Design review of a minibinder against a DUF433 protein

The target is a bacterial protein containing a DUF433 domain. Its binding site spans several helices, which present a mix of acidic, polar and hydrophobic side chains, and neighbouring loops rich in arginine.

Target sequence: MPELEPTPQSIWQYLVSRPHPWRKQLYVKGRRLLASTVWQDMQLNTLSPEEAAENFSLPIAAVNEIIRYCEANHELIKMEAEEERYRLEQQGVRVESQAAS

The starting design is a helical minibinder of 94 residues: SVYELEFRFFEIKRLVRENKYEEAIERLEELKKKYPELAKYFDTLIAIVKLAKEVSKKDPKKRLFGRAGSKELREKRKEWNKIQEEILEAIEDQ

Folding the sequences together gives this model.
Amino acid sequence: MPELEPTPQSIWQYLVSRPHPWRKQLYVKGRRLLASTVWQDMQLNTLSPEEAAENFSLPIAAVNEIIRYCEANHELIKMEAEEERYRLEQQGVRVESQAAS
Amino acid sequence: SVYELEFRFFEIKRLVRENKYEEAIERLEELKKKYPELAKYFDTLIAIVKLAKEVSKKDPKKRLFGRAGSKELREKRKEWNKIQEEILEAIEDQ
Repeated sequence: MPELEPTPQSIWQYLVSRPHPWRKQLYVKGRRLLASTVWQDMQLNTLSPEEAAENFSLPIAAVNEIIRYCEANHELIKMEAEEERYRLEQQGVRVESQAAS
Repeated sequence: SVYELEFRFFEIKRLVRENKYEEAIERLEELKKKYPELAKYFDTLIAIVKLAKEVSKKDPKKRLFGRAGSKELREKRKEWNKIQEEILEAIEDQ
């Protein structure tokens, strides 16, 4: 008979946090692969979950979890992408300005 | 840092999706200069961008990063993603 667990130990079976100075989104366990990288690649290339699983060498269950995580955390992922873009632009502007001077 | 590199790959993929192939190649050449020990990987990525450019000349609906890709572009997209991860892992291990 199946056993029901009333309180799961972890919401995410395939995703973990990794230390980062300001990024909080999750990575795929055992990989240097952001969940959002898979999710955004699926949207950019219009991949099915099965195609993404093949593309990234992931179990289909992991891809399905990535989709759920990224949809639930869409605003966090968006904000972090914008923050990264802003930081790189500020660094590029300062470097180019100093070189021109 | 590996985090800055992750962002640069996102921007390069965006440039390719927008048909800005020469800008994408320029960004890959800059990364190749910064990481000369990974030059063969960046040369492969540059070759993939050049192939995508040639394919798009014949059929603008066929895109390296998009739904209307050919089987050849699909295999090259898979190769891109694998190489990108290998580069990121190599840089983090430093």

The binder meets the target through helix 1, helix 4 and a loop. All structures and effects described here are computed, by comparing predicted interfaces, and none is measured. Each step edits the working design, the best so far, and is judged against it.

1. R77K is predicted to leave binding about the same. Arg77, on binder helix 4, has no steady target contact, whereas lysine forms a salt bridge with target Asp41 in a shifted pose. The new pair brings no clear benefit, and the edit is not kept.

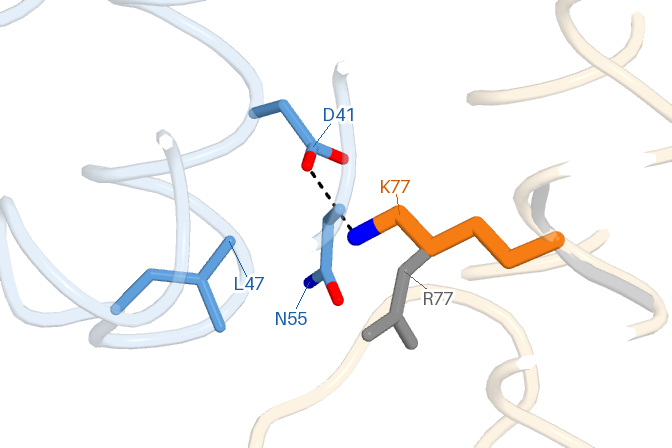
R77K near target Asp41, Leu47 and Asn55, with the old binder laid onto the new pose, the old side chain gray, the new one orange and target residues blue. These views use one predicted model apiece and draw its polar contacts as dashes; the text follows the consensus of the predictions, so the two can differ.

2. R67K is predicted to be tolerated, without improving the working design. Arg67 in the binder loop rests against target Thr46, while lysine keeps the charge but only grazes Asn45 and Thr46. The original packing seems to contribute little.

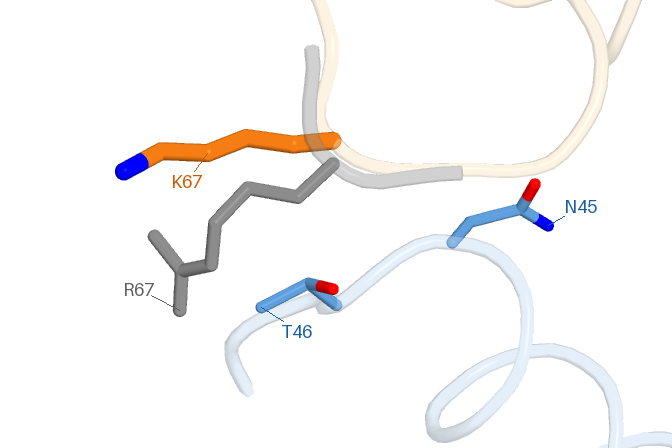
R67K beside target Asn45 and Thr46.

3. With G66H, expected binding hardly changes, so glycine stays. This binder loop position hydrogen-bonds to target Asn45 through its backbone both before and after, which may be why adding a side chain matters so little.

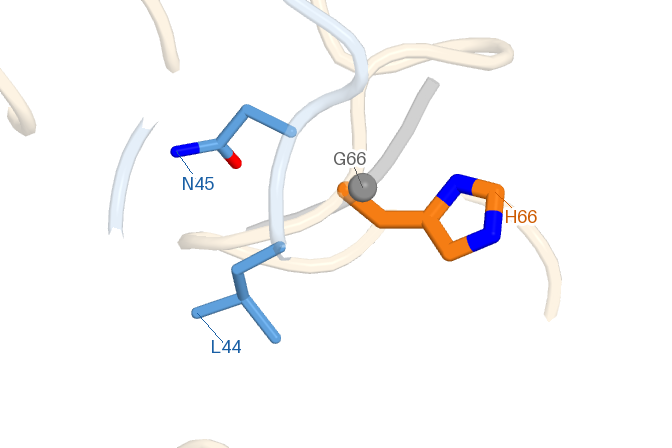
G66H with target Leu44 and Asn45.

4. E92A is predicted to be neutral and is set aside. Glu92 on binder helix 4 forms salt bridges with target Arg18 and Arg32; alanine loses both and merely brushes Arg32. Binder Leu88 now lies against Arg32, possibly offsetting the loss.

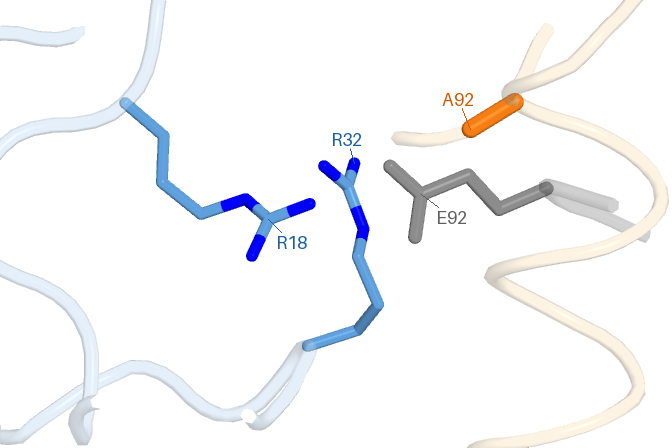
E92A facing target Arg18 and Arg32.

5. R67Y is expected to bind about as well as the working design, which stands. Tyrosine gives up the packing against target Thr46 and only skims Asn45, suggesting that the binder needs no positive charge here.

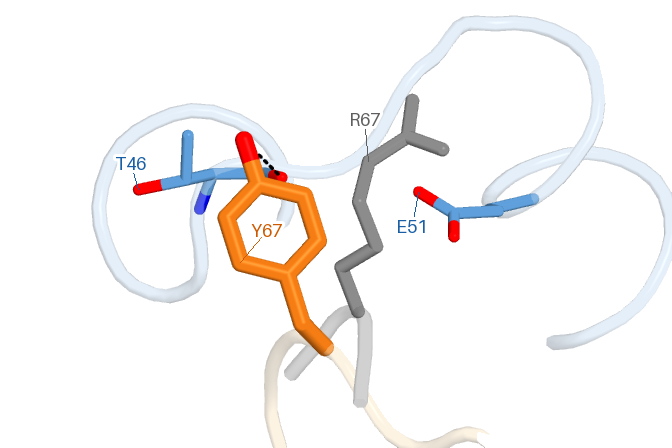
R67Y near target Thr46 and Glu51, with the old binder laid onto the new pose.

6. K13E/R67Q makes no appreciable difference to predicted binding, and neither edit is kept. Binder Gln67 hydrogen-bonds to the backbone of target Thr46 and sits against Thr46 and Leu47. On helix 1, reversing the charge of Lys13 removes its salt bridge to target Asp41, but binder Arg77 takes up that partner and may compensate.

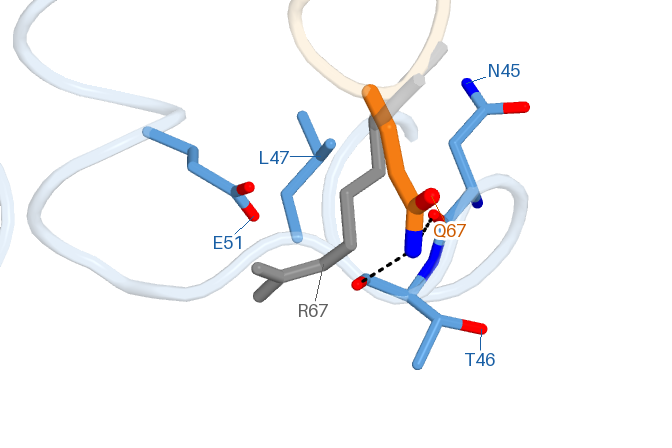
R67Q with target Asn45, Thr46, Leu47 and Glu51, the old binder superimposed on the new pose.

7. Y3R/F7E is predicted to weaken binding and is dropped. On binder helix 1, Tyr3 lies against target His20, and Phe7 against target Glu84, Arg85 and Leu88. The variant cannot be placed reliably, so its contacts are unknown. Trading aromatic rings for charges plausibly costs packing, though the effects of the two edits cannot be separated.

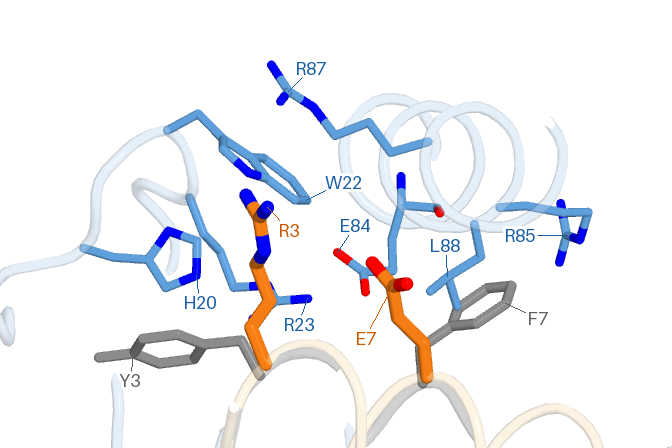
Y3R/F7E laid onto the earlier pose, near target His20, Glu84, Arg85 and Leu88.

8. E89Q is predicted to be tolerated but is not adopted. Glu89 on binder helix 4 leans on target Arg32, which glutamine scarcely reaches. The negative charge here appears dispensable.

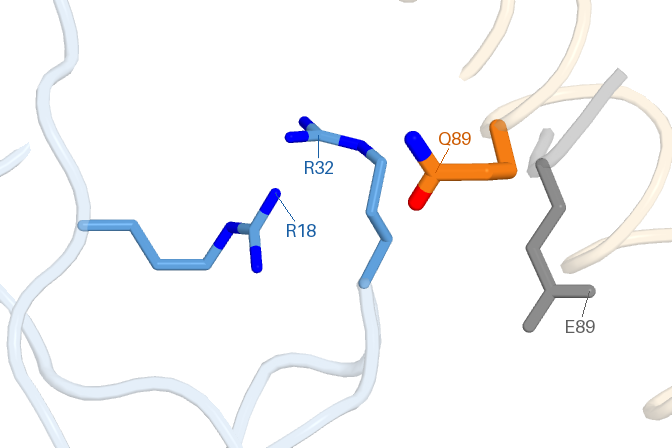
E89Q beside target Arg18 and Arg32.

9. I12L leaves predicted binding, and the working design, essentially unchanged. Neither isomer makes steady contact with the target from this position on binder helix 1.

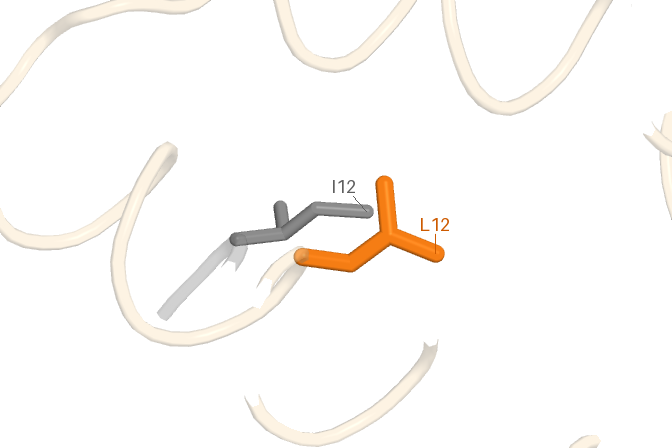
I12L, with no target residue close enough to be drawn.

10. Y3R/E92Q is expected to be a weaker binder and is discarded. It replaces the binder's ring against target His20 and its acid paired with target Arg18 and Arg32, and no trustworthy pose emerges. Since E92A tolerates losing that acid, and Y3R also appears in step 7, suspicion falls on Y3R, although it is not tested alone.

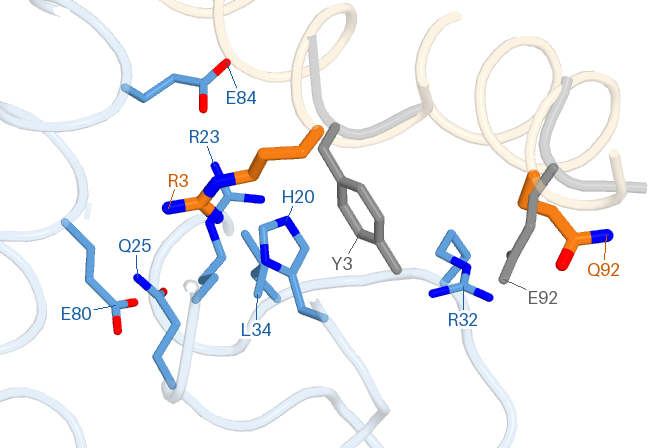
Y3R/E92Q laid onto the earlier pose, near target His20, Arg23, Arg32 and Glu84.

11. E89D has little effect on predicted binding, so the binder keeps Glu89. The shorter acid turns a packing contact with target Arg32 into a salt bridge. As in step 1, an added charge pair does not guarantee a gain.

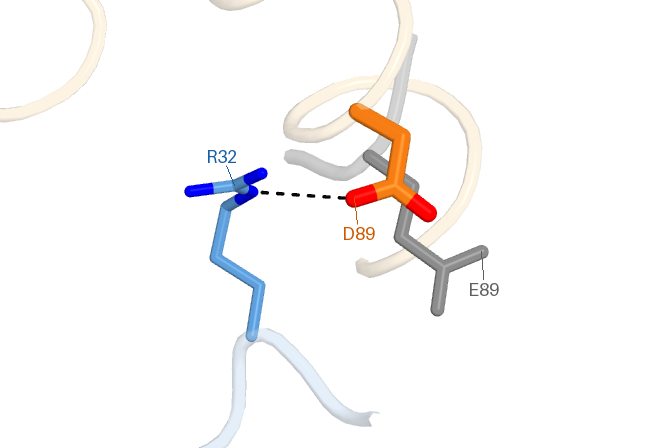
E89D next to target Arg32.

12. E6D is predicted to strengthen binding greatly and enters the working design. Glu6 on binder helix 1 forms a salt bridge with target Arg23; aspartate pairs with both Arg23 and Arg32 and nestles against Leu34. Binder Glu4, Lys13 and Glu85 also gain packing against target Glu84, Leu44 and Arg32, respectively. An acid shorter by one methylene may let the surfaces fit more closely. The extra bridge alone is an unlikely explanation, because Glu6 also reaches Arg32 in steps 2 and 3 without benefit.

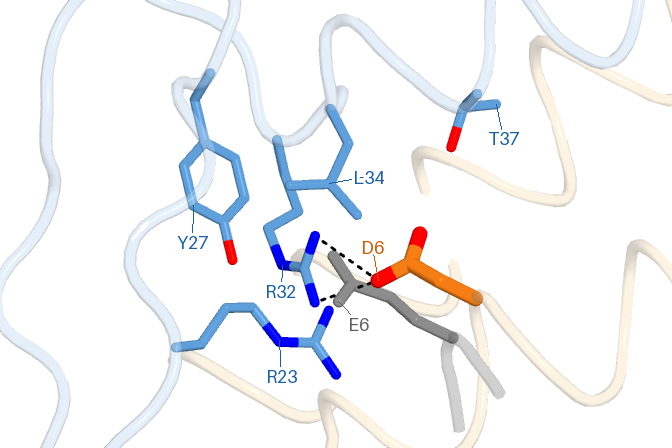
E6D among target Arg23, Tyr27, Arg32, Leu34 and Thr37.

13. K78Y is predicted to be severely damaging and is rejected. In the working design, Lys78 on helix 4 lies along target Asn55. Tyrosine makes only glancing contact with target Ser57, and the binder adopts a different pose. A rigid ring may be a poor substitute for a flexible, positive chain near target Glu54.

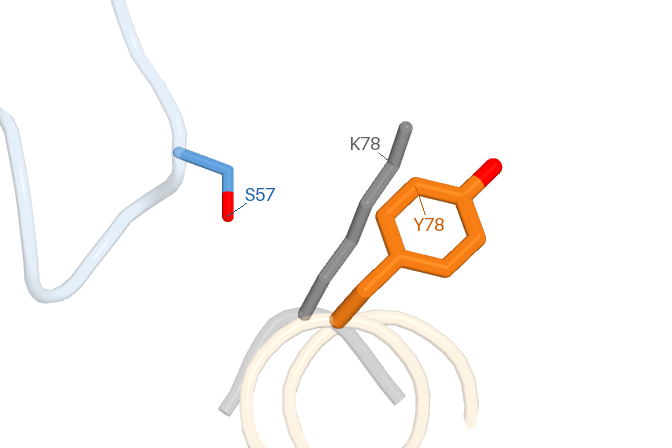
K78Y near target Ser57, with the old binder laid onto the new pose.

14. K78N is expected to give a much weaker binder, so Lys78 stays. Asparagine exchanges the Asn55 packing for a hydrogen bond to target Ser57. The pose shifts and, despite new contacts nearby, binder helix 1 loses packing against target Glu84, Leu34 and Leu44 that comes with E6D. With both a large and a small neutral replacement faring badly, lysine's reach or charge probably helps set the pose.

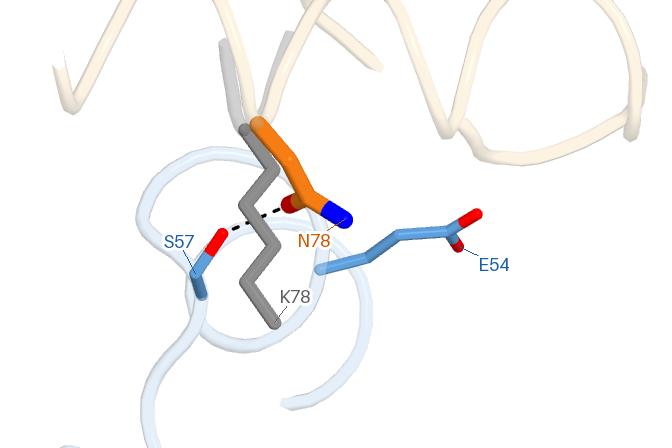
K78N with target Glu54 and Ser57, the old binder superimposed on the new pose.

15. L88V is predicted to weaken binding sharply and is not kept. Leu88 on binder helix 4 presses against target Arg32, which the shorter valine hardly reaches. Other contacts go too, including the salt bridge from binder Glu92 to target Arg18. Valine's limited reach and lower helix propensity may both contribute.

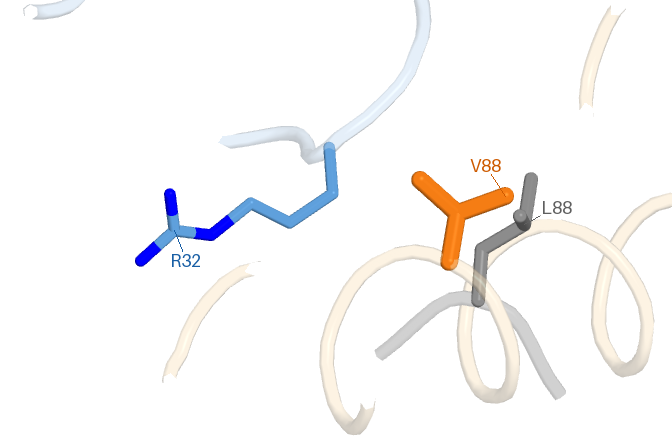
L88V beside target Arg32.

16. R17A/R74K is predicted to be advantageous, and both edits join the working design. On binder helix 1, Ala17 still touches target Leu44 but lacks arginine's hydrogen bond to its backbone. On helix 4, Arg74 has no steady partner, whereas Lys74 lies against target Glu54 and forms a salt bridge with it. That pairing could explain the gain, as could less bulk at position 17; neither edit is tested separately.

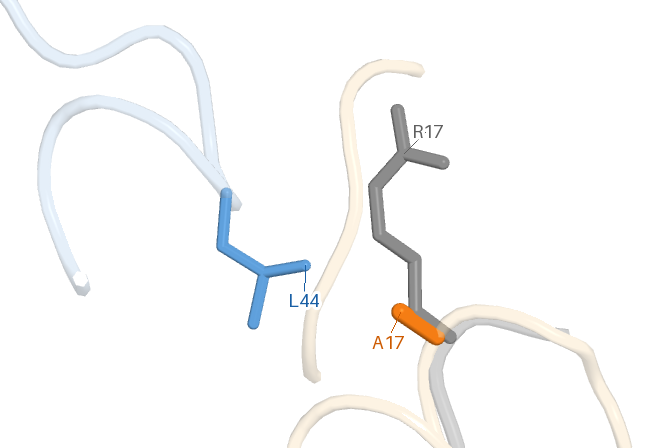
R17A next to target Leu44.

17. F10R is expected to bind more weakly, and phenylalanine is retained. Phe10 on binder helix 1 covers target Gln40 and Leu44. Arginine hydrogen-bonds to target Ser36, Thr37 and Gln40 but leaves Leu44, while target Arg32 loses its salt bridge to binder Asp6 and its packing with binder Leu88. The new polar contacts apparently do not repay these losses.

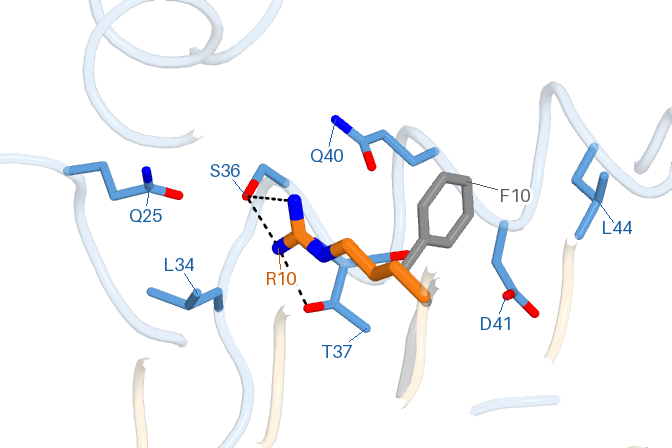
F10R among target Ser36, Thr37, Gln40 and Leu44.

The best design overall carries E6D/R17A/R74K. Its interface is modelled with confidence, and it is expected to be a far stronger binder than the starting design.

Final sequence: SVYELDFRFFEIKRLVAENKYEEAIERLEELKKKYPELAKYFDTLIAIVKLAKEVSKKDPKKRLFGRAGSKELKEKRKEWNKIQEEILEAIEDQ

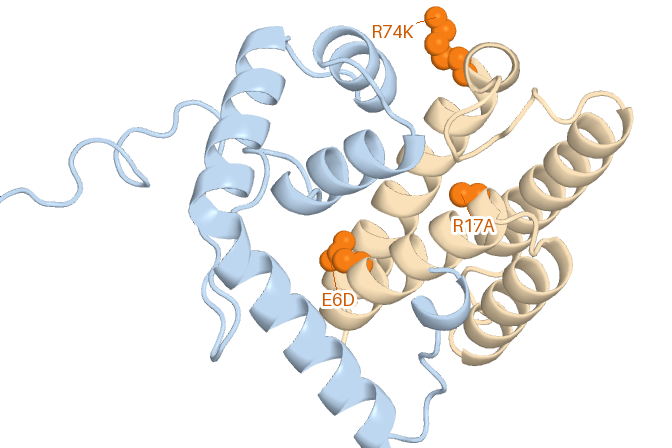
The whole final complex, with the target pale blue, the binder pale orange and the side chains that differ from the start as orange spheres.

On binder helix 1, the predictions favor a short acid at position 6, the clearest single gain, which in the final model pairs with target Arg32 and rests against Leu34. They also favor keeping the surrounding aromatic residues: Phe10 against target Gln40 and Leu44 and, on the less direct evidence of paired edits, Tyr3 against target His20 and Phe7 against the patch around target Leu88.

On binder helix 4, they favor lysine at 78 beside target Glu54 and Asn55, and leucine at 88 against target Arg32. Lys74, paired with target Glu54, is favored in combination with a small Ala17 on helix 1. Binder positions 12, 13, 66, 67, 77, 89 and 92 look more permissive, at least in the starting design. The changes to avoid are charged replacements for the helix 1 aromatics, tyrosine or asparagine at 78, and valine at 88. An extra salt bridge or hydrogen bond is no reliable sign of stronger predicted binding, especially when existing packing is lost along the way.